The target is a DUF5643 domain-containing protein from Bacillales, and the binder is a minibinder of 69 residues.

Target sequence: MRFTVEKIKLTPITTNITTQMVLTDNSKFTLSPLAMSVGVDMFDDQGNKLNLINGNGWNATDGSVQTMDLRYHPFEAVPKTITLKPYVRLYEENQMGVYQLDENNEPKIQYIPELEVTLPIN
Starting binder sequence: EIVYAYSGAKTEIEDNTITIDGKSYEIEADGFDPERVRIIFISPKKTLILIEWEDEDGNTRFYEKNIRN

This is the structural model for those sequences.
């Protein structure tokens, strides 16, 4: 599994990224019929998480590549670096299409630490 | 058309608007097609909307929106 950041744009009102994730058979995070199992959390250089506003995704028909355009709230101050943490949403084992929920009734996520990316901001 | 929603949520989609229990939100996705929607997920606290549809070329498209209430 491979994660890349193709574009990043900081504006006064939003922070926007374009990403690609290349999924392989051994990852088994292949997009199910739901196709919505993958996401990305963004953190500033102080470890503060920026909340996502919305995101748009495209899956190749064979499920091998996922492209995402993600829009986050803006940074209050321009950070020296940003950290992107890709994750998957977990399904119930015997109920395809049903998310596991955490104690706050949100879909459980599992970060993929080997895909984490830290980028300098100039 | 398969719809998965939080239990008890009344969900309607018209054009680029999704209405959840009487509250409307814009789906900000170029090429969104409400007639090709396959899956809608709304978290129990209505803080997350996930929508999947199929575009004209057969590609799977998806949209994610966080709701701050």
């Amino acid at each position: 599994m491979r994660f890349t950041v193709e574009k990043i744009k900081l504006t006064p009102i939003t922070t926007n990224i374009t990403t690609q994730m290349v999924l392989t058979d051994n990852s088994k995070f292949t997009l199910s019929p739901l196709a919505m199992s993958v996401g990305v959390d963004m953190f500033d250089d102080q470890g503060n998480k920026l909340n996502l506003i919305n995101g748009n995704g495209w899956n190749a028909t064979d499920g091998s590549v996922q492209t995402m355009d993600l829009r986050y709230h803006p940074f209050e101050a321009v950070p020296k670096t940003i950290t992107l943490k890709p994750y998957v949403r977990l399904y119930e084992e015997n109920q395809m299409g049903v998310y596991q929920l955490d104690e706050n009734n949100e879909p459980k996520i599992q970060y993929i630490p080997e895909l984490e990316v830290t980028l300098p901001i100039n | 058309e398969i719809v998965y929603a939080y239990s008890g949520a009344k969900t309607e989609i018209e054009d680029n608007t999704i209405t959840i229990d009487g509250k409307s939100y814009e789906i900000e996705a170029d090429g969104f097609d409400p007639e090709r929607v396959r899956i809608i997920f709304i978290s129990p606290k209505k803080t997350l909307i996930l929508i999947e549809w199929e575009d004209e070329d057969g590609n799977t498209r998806f949209y994610e929106k966080n709701i701050r209430n």

Every structure and every binding outcome below is a prediction computed from modelled complexes of the two proteins, and none has been measured.

Would you expect p.Glu28Leu + p.Leu48Phe + p.Leu50Ala + p.Glu64Asp to loosen this binder's hold on the target? Yes, it is predicted to loosen, so the starting design remains the best design so far. In the starting design, the binder's loop residue Glu28 hydrogen-bonds to the target's Asn54 and forms a salt bridge with its Arg71. Leu28 keeps only a backbone hydrogen bond to Asn56. On strand 6, Phe48 adds contacts with the target's Arg89 and Tyr99 to the old one with Pro107, while Ala50 keeps Met36 but gives up Arg89 and Tyr99. On strand 7, Asp64 holds the salt bridge with Arg89 but no longer reaches Leu52. A likely factor is that uncharged leucine cannot replace glutamate's pairing with Arg71, though four changes came together and their shares are unknown.

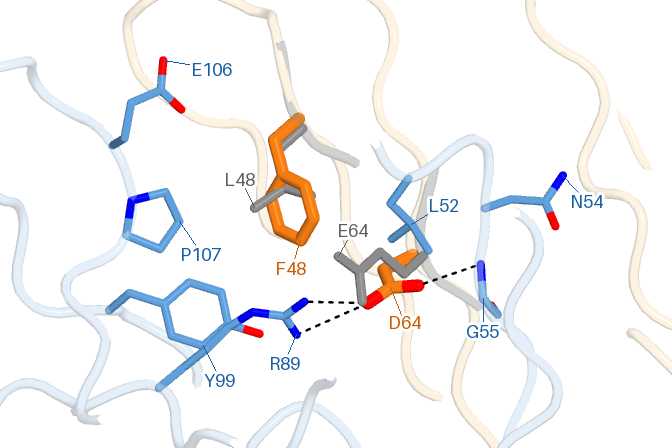
Close-up of p.Glu64Asp and p.Leu48Phe, with the old side chains gray, the new ones orange and the target's residues, including Leu52, Arg89, Tyr99 and Pro107, blue. These views use one predicted model apiece and draw its polar contacts as dashes; the text counts only contacts that most of the models share.

Would p.Leu48Trp + p.Phe62Val + p.Glu64Asp tighten or loosen the grip on the target? Loosen it, by prediction, and the starting design still leads. The binder's Phe62, in the middle of strand 7, lies against the target's Met36, Gly57, Gln66 and Met68. Val62 keeps the backbone hydrogen bond with Gly57, but its side chain meets only Met36. Trp48 gains Arg89 alongside Pro107, and Asp64 again keeps its salt bridge with Arg89 while losing Leu52. Valine is much smaller than phenylalanine, so poorer coverage of this patch may be part of the decline.

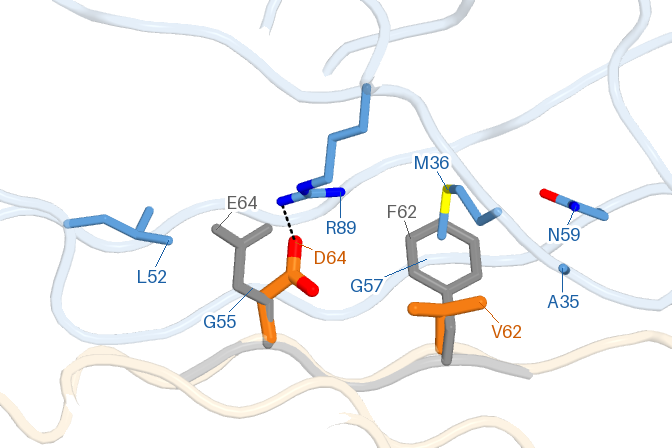
Close-up of p.Phe62Val and p.Glu64Asp, with the target's Met36, Leu52, Gly57 and Arg89 among the residues drawn.

How does p.Glu64Leu + p.Arg68Lys change affinity for the target? It probably leaves it about unchanged, and neither change is carried forward. Leu64 loses the salt bridge with the target's Arg89, yet it rests against Leu52 and Gly55 and keeps the backbone pairing with Gly55. In the loop at the binder's end, Arg68 hydrogen-bonds to the target's His73 and lies against it, whereas Lys68 has no lasting contact. Perhaps leucine's nonpolar contacts make up for the charge pairing that is lost.

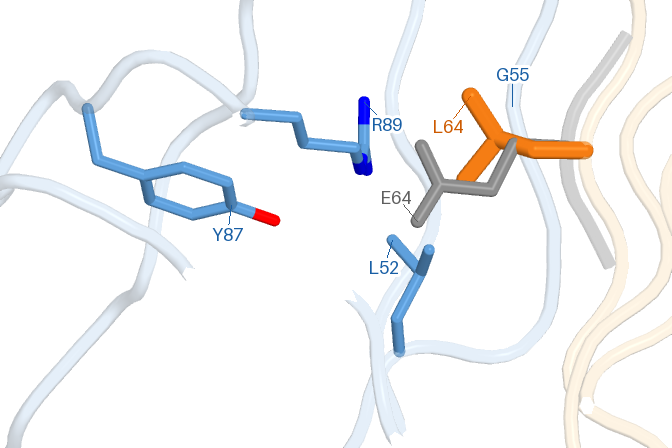
Close-up of p.Glu64Leu, with the target's Leu52, Gly55, Tyr87 and Arg89.

If p.Phe41Gln + p.Ser43Asp + p.Leu50Tyr were adopted, would it be worth keeping for binding purposes? Yes, predicted binding improves with it, and all three changes pass into the new best design so far. On strand 5, Phe41 sits against the target's Tyr99 and Pro107. Gln41 instead hydrogen-bonds to Tyr91 and to the backbone of Gly97, while resting against both Tyr91 and Tyr99. In the next loop, Ser43 only brushes Asn105 and Glu106, but Asp43 settles against Tyr99 and Pro107. Tyr50 is less engaged than Leu50 was, trading Met36, Arg89 and Tyr99 for glancing contact with Ser37 and Tyr99. The gain may owe something to glutamine's polar side chain, which can form hydrogen bonds that phenylalanine's cannot, but the changes were not separated.

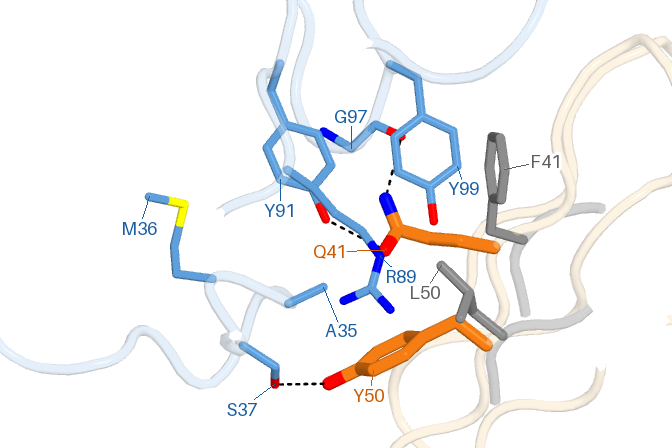
Close-up of p.Phe41Gln and p.Leu50Tyr, with the target's Met36, Tyr91, Gly97 and Tyr99 among the residues drawn.

Would you expect p.Glu28Leu + p.Arg61Leu + p.Phe62Tyr to loosen this binder's hold on the target? Yes, the model expects it to loosen, and the best design so far is kept. Leu28 gives up the salt bridge with the target's Arg71 and the backbone hydrogen bond to Asn56, leaving slight contact with Asn54 and Arg71. On strand 7, Arg61 lies against Trp58 and hydrogen-bonds to the backbone of Gly57; Leu61 keeps only Trp58. Tyr62 gains a hydrogen bond to Gln66 but leaves Met68. The lost charge pairing at position 28 is a plausible contributor, as in the earlier variant with Leu28, though both variants carried other changes.

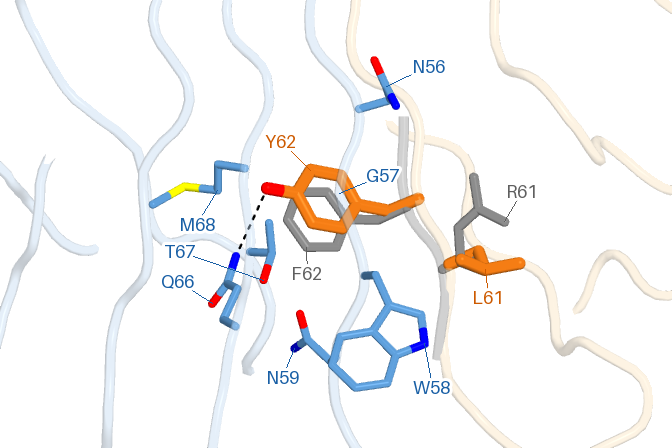
Close-up of p.Phe62Tyr and p.Arg61Leu, with the target's Gly57, Trp58, Gln66 and Met68 among the residues drawn.

Would p.Arg38Ala + p.Pro44Ser + p.Asn59Asp tighten or loosen the grip on the target? Loosen it, and by a large margin in the prediction, so none of these changes is kept. Arg38, on strand 5, has no lasting contact with the target, and Ala38 merely grazes Leu34. In the loop, Pro44 rests against Leu101, while Ser44 touches Leu101 and Asn105 only lightly. Asn59, at the start of strand 7, lies against Trp58 and hydrogen-bonds to Thr61; Asp59 keeps the hydrogen bond but not the contact with Trp58. The binder's Lys45 also loses its salt bridge with the target's Glu106. These modest losses do not fully explain so large a drop.

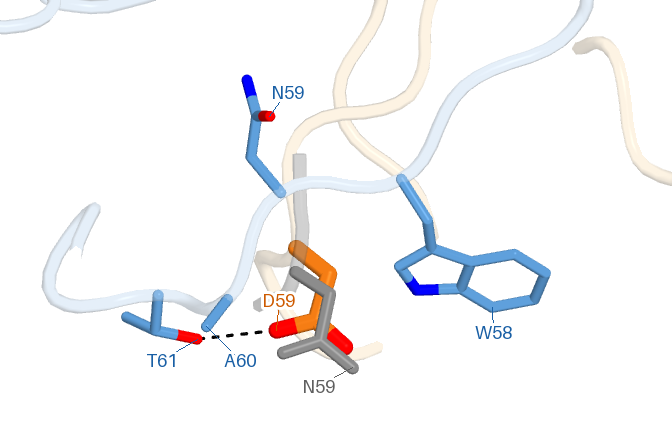
Close-up of p.Asn59Asp, with the target's Trp58, Asn59, Ala60 and Thr61.

How does p.Ile39Tyr + p.Lys46Leu + p.Leu48Glu + p.Tyr50Leu change affinity for the target? It probably raises it, and all four changes are carried into a new best design so far. Leu48 has only slight contact with the target's Arg89, but Glu48 forms a salt bridge with it and hydrogen-bonds to Tyr99. On strand 5, Tyr39 settles against Leu34 and Met36, where Ile39 just grazed Pro33. Leu50 regains Met36 and Arg89, which Tyr50 had left. Residue 46 has no lasting target contact before or after. Glutamate's negative charge suits the positive Arg89, a likely part of the gain, though the four changes are not separated.

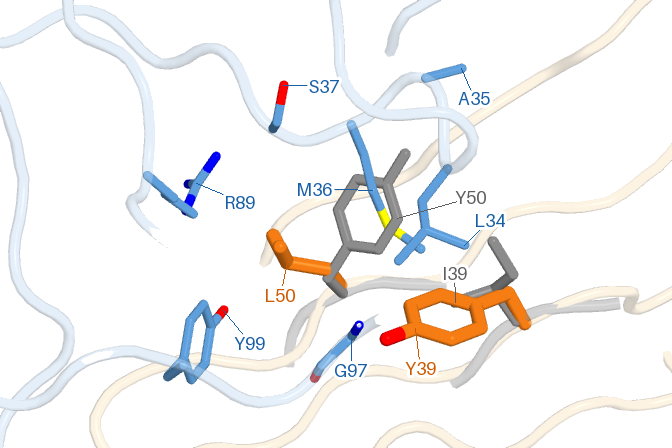
Close-up of p.Ile39Tyr and p.Tyr50Leu, with the target's Leu34, Met36, Arg89 and Tyr99 among the residues drawn.

If p.Glu28Asp + p.Ile51Thr + p.Glu52Met + p.Phe62Lys were adopted, would it be worth keeping for binding purposes? Not especially; predicted binding barely changes, and the best design so far stands. Asp28 keeps the salt bridge with the target's Arg71 but loses the backbone hydrogen bond to Asn56. Thr51 grazes Met36 just as Ile51 did. Met52 exchanges Leu34 for Leu31 and Ala35 while staying on Met36. Lys62 hydrogen-bonds to Gln66 and to the backbones of Ala35 and Val38, but lies close to the like-charged Arg89. Its new hydrogen bonds may offset that repulsion and the lost phenylalanine.

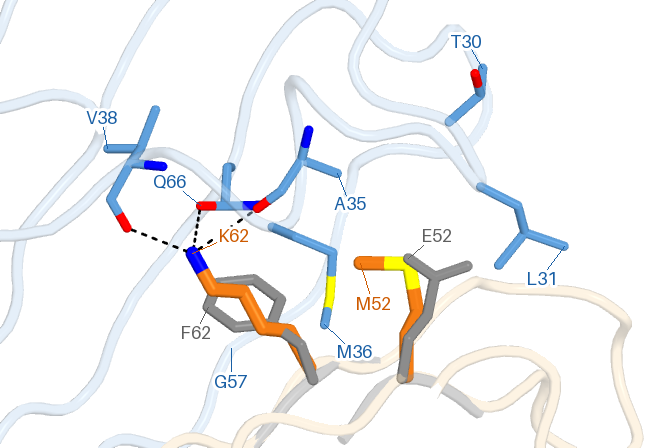
Close-up of p.Phe62Lys and p.Glu52Met, with the target's Leu31, Ala35, Met36 and Gln66 among the residues drawn.

Would you expect p.Tyr39Arg + p.Glu48Gln to loosen this binder's hold on the target? No, the hold is predicted to be about the same, and neither change is carried forward. Tyr39 sits against the target's Leu34 and Met36; Arg39 sits against Pro33 and Met36 and hydrogen-bonds to the backbone of Pro33. Gln48 still hydrogen-bonds to Arg89, but the salt bridge and the hydrogen bond to Tyr99 are gone. Arginine's new polar contact may compensate for what neutral glutamine gives up.

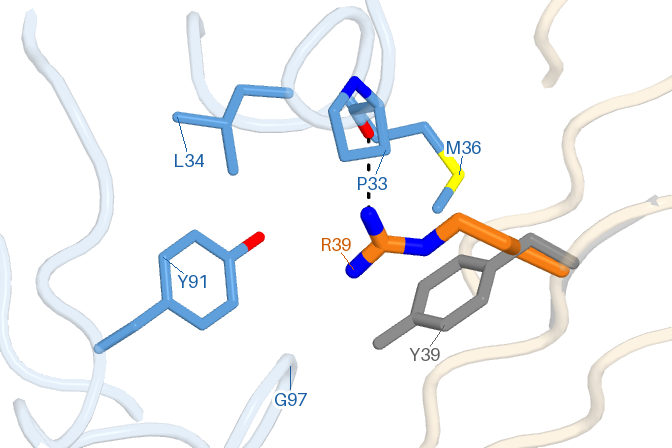
Close-up of p.Tyr39Arg, with the target's Pro33, Leu34, Met36, Tyr91 and Gly97.

Would p.Tyr39Pro + p.Ile51Arg + p.Phe62Asn tighten or loosen the grip on the target? Loosen it, with a large predicted loss, so the best design so far is unchanged. The model no longer places this variant reliably on the target, and its new contacts cannot be read. At stake were Tyr39's contacts with the target's Leu34 and Met36, and Phe62's with Met36, Gly57, Gln66 and Met68; Ile51 had only grazed Met36. Proline generally fits poorly inside a strand, which may contribute, but the three changes cannot be told apart.

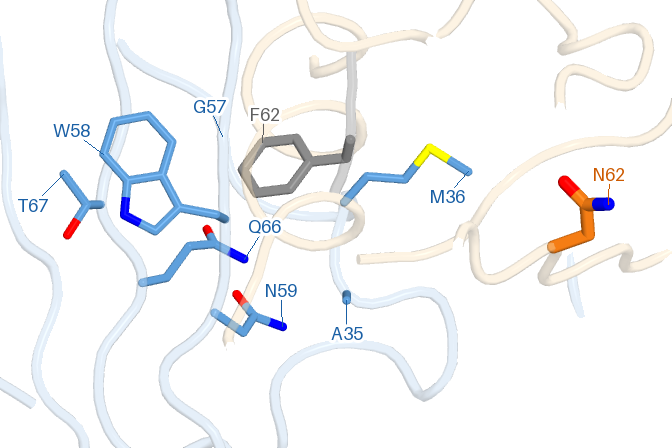
Close-up of p.Phe62Asn, the variant laid onto the earlier design's pose, with the target's Met36, Gly57 and Gln66 among the residues drawn.

How does p.Asp43Glu + p.Glu48Asp + p.Glu52Lys + p.Trp53Leu change affinity for the target? It probably lowers it greatly, and nothing is carried forward. Here too the predicted placement is unreliable, so only the earlier contacts can be described. Asp43 rested against the target's Tyr99 and Pro107, Glu48 paired with Arg89 and hydrogen-bonded to Tyr99, and Glu52 lay against Leu34 and Met36. Trp53, also on strand 6, had no lasting target contact. Glu43 and Asp48 preserve the charge, whereas Lys52 reverses it. Trp53 might matter to the binder's own fold, but this variant cannot show that.

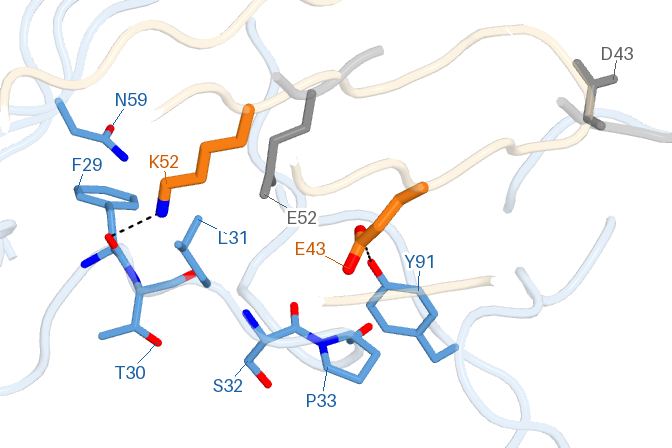
Close-up of p.Glu52Lys and p.Asp43Glu, with the target's Leu31, Pro33, Asn59 and Tyr91 among the residues drawn.

If p.Thr47Tyr + p.Trp53Asn were adopted, would it be worth keeping for binding purposes? No, predicted binding declines sharply with it, and the best design so far remains in place. Once more there is no dependable placement to examine. Thr47, in the loop before strand 6, had rested against the target's Glu106, while Trp53 had no lasting contact with the target. Asparagine is smaller and more polar than tryptophan, so the binder itself may be disturbed. The much larger Tyr47 could equally be involved.

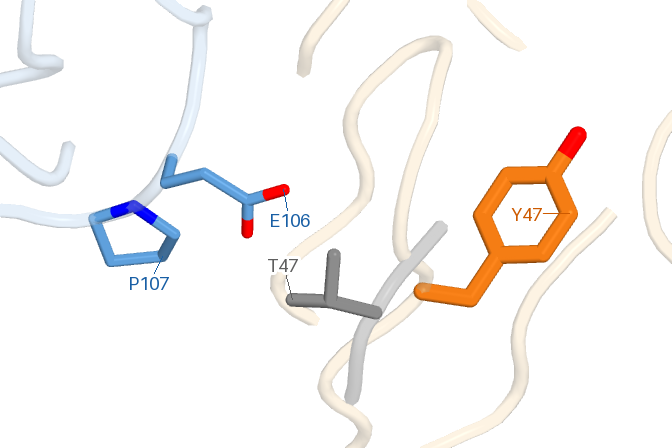
Close-up of p.Thr47Tyr, with the target's Glu106 and Pro107.

Would you expect p.Ala5His + p.Asp43Ile + p.Leu50Trp + p.Thr60Ser to loosen this binder's hold on the target? Yes, it is predicted to loosen greatly, and all four changes are dropped. Several contacts are actually gained: His5 meets the target's Val98, where Ala5 only grazed Gly97, and Ser60 adds a hydrogen bond to the backbone of Pro33. Ile43 moves from Tyr99 and Pro107 to Leu101. Trp50 gives up Met36 and Arg89 for Leu34, Ala35 and Tyr99. Meanwhile the binder's unchanged Glu48 loses its salt bridge with Arg89 and ends up near the target's Glu106, a like charge. That swap of attraction for repulsion fits the decline, whichever change caused it.

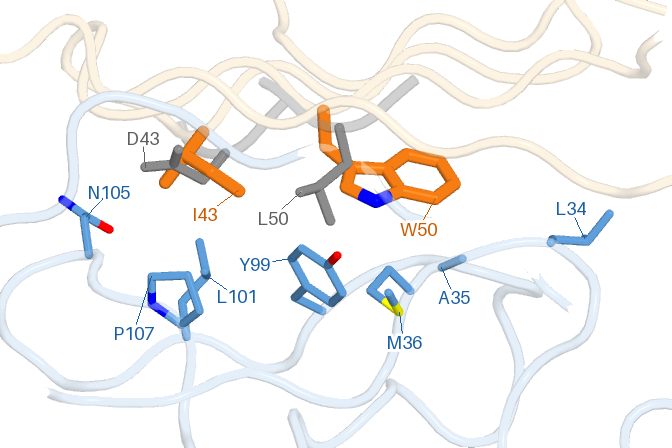
Close-up of p.Leu50Trp and p.Asp43Ile, with the target's Leu34, Met36, Tyr99 and Leu101 among the residues drawn.

Would p.Ile42Met + p.Pro44Ser tighten or loosen the grip on the target? Neither, likely; the two designs are predicted to be about equal, and the best design so far is retained. Met42 grazes the target's Tyr99 much as Ile42 did. Ser44 loses Pro44's contact with Leu101, but nearby Lys45 gains a hydrogen bond to the backbone of Asn104, which may compensate. Since Ser44 costs little here, it is less likely to be the main cause of the large drop seen when it accompanied Ala38 and Asp59.

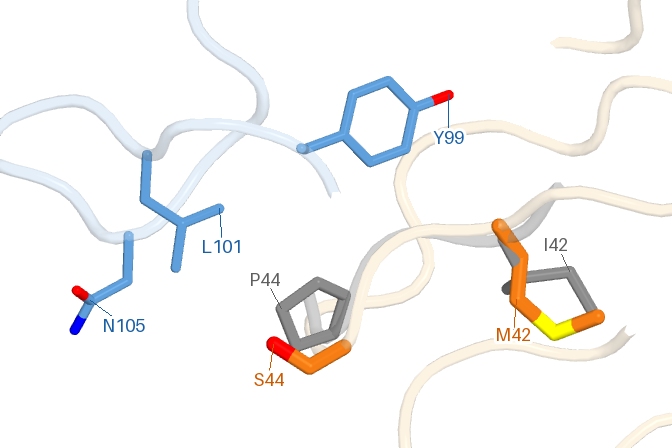
Close-up of p.Pro44Ser and p.Ile42Met, with the target's Tyr99, Leu101 and Asn105.

How does p.Lys45Leu + p.Leu50Arg change affinity for the target? It probably lowers it, so neither change is kept. Leu45 still rests against the target's Asn105 and Glu106, as Lys45 did. Arg50 loses Leu50's contacts with Met36 and Arg89, and its positive charge now lies close to that of Arg89. Repulsion there is a reasonable explanation, although the loss of lysine's charge near Glu106 may also count.

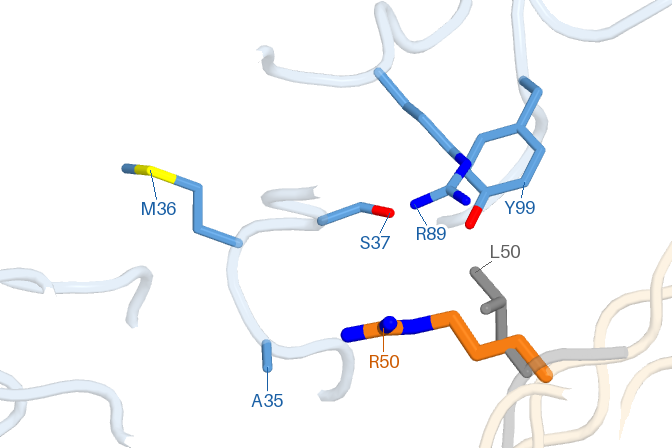
Close-up of p.Leu50Arg, with the target's Met36, Ser37, Arg89 and Tyr99 among the residues drawn.

If p.Glu52Ser + p.Arg61Gly + p.Phe62Glu + p.Glu64Arg were adopted, would it be worth keeping for binding purposes? No, predicted binding declines with it, and the best design so far holds its place. Ser52 loses the target's Leu34 and Met36, and Gly61 loses Trp58. Glu62 keeps Gly57 but not Met36, Gln66 or Met68. Arg64 still lies against Leu52 and adds a hydrogen bond to the backbone of Val38, but a salt bridge with Arg89 has become a meeting of like charges. That reversal probably hurts, alongside the contacts lost at the other positions.

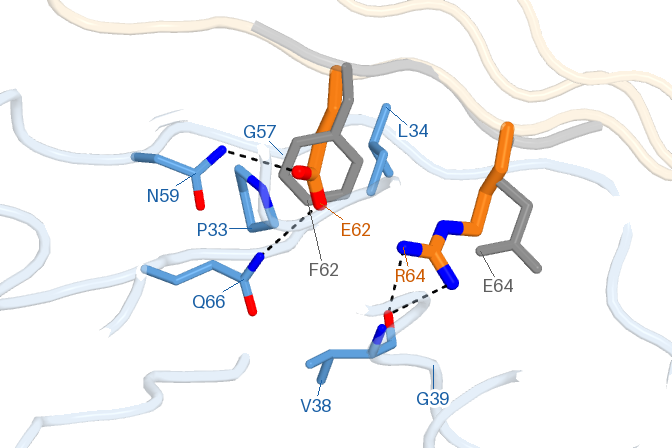
Close-up of p.Phe62Glu and p.Glu64Arg, with the target's Pro33, Val38, Gly57 and Gln66 among the residues drawn.

Would you expect p.Glu1Ser + p.Ser7Pro to loosen this binder's hold on the target? No, it is predicted to tighten it, and both changes are carried forward. Neither position, one at the binder's first residue and the other in a loop, has lasting target contact before or after. The one new contact is made by the binder's unchanged Tyr4, which now rests against the target's Gly97. The contacts do not really explain the improvement.

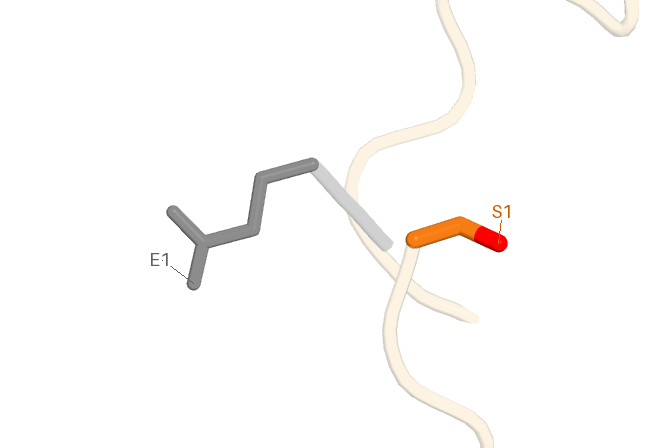
Close-up of p.Glu1Ser, the old binder laid onto the new pose, with no target residue close enough to be drawn.

This last variant is the best design overall, and it is predicted to bind far better than the start. It carries Ser1, Pro7, Tyr39, Gln41, Asp43, Leu46 and Glu48, with position 50 back to its original leucine.

Final binder sequence: SIVYAYPGAKTEIEDNTITIDGKSYEIEADGFDPERVRYIQIDPKLTEILIEWEDEDGNTRFYEKNIRN

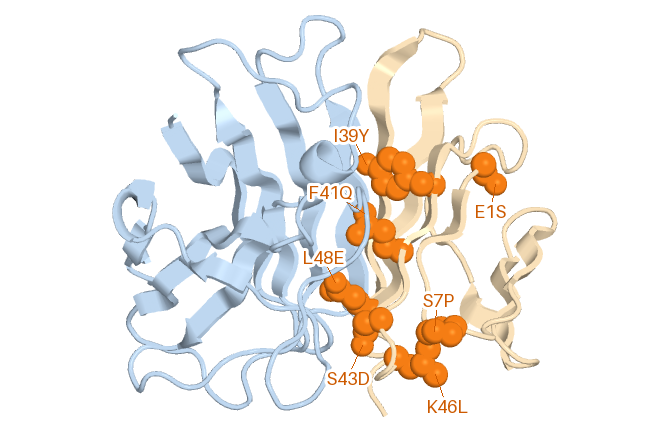
The whole final complex, with the target pale blue, the binder pale orange and the side chains that differ from the start shown as orange spheres.

What does this target want from a binder? The predictions favor negative charge facing its two arginines: Glu28 toward Arg71, and Glu48 and Glu64 toward Arg89. Asp28, Gln48 and Leu64 each appear in a variant of about equal standing, so these sites have some tolerance, but Leu28 and Arg64 occur only in weaker ones. Between these charges, the surface around Met36 favors nonpolar side chains. Phe62 is the safest choice at its position, with Lys62 tolerated in one combination, while valine, tyrosine, asparagine and glutamate all came with losses. Leu50 suits its site better than alanine, arginine or tryptophan appear to, though Tyr50 was part of one improvement. Position 39 accepts tyrosine or arginine; proline is best avoided.

Near the target's Tyr91 and Tyr99, Gln41 and Asp43 belong to the favored design, and Lys45 places a positive charge near Glu106. Along strand 7, backbone pairing from Thr60 to Asn66 frames the interface, with Asn59 and Arg61 beside Trp58. Trp53 is best left alone despite lacking target contact, since both variants that changed it fell sharply. Most changes were tried together, so these are leanings to test, not rules.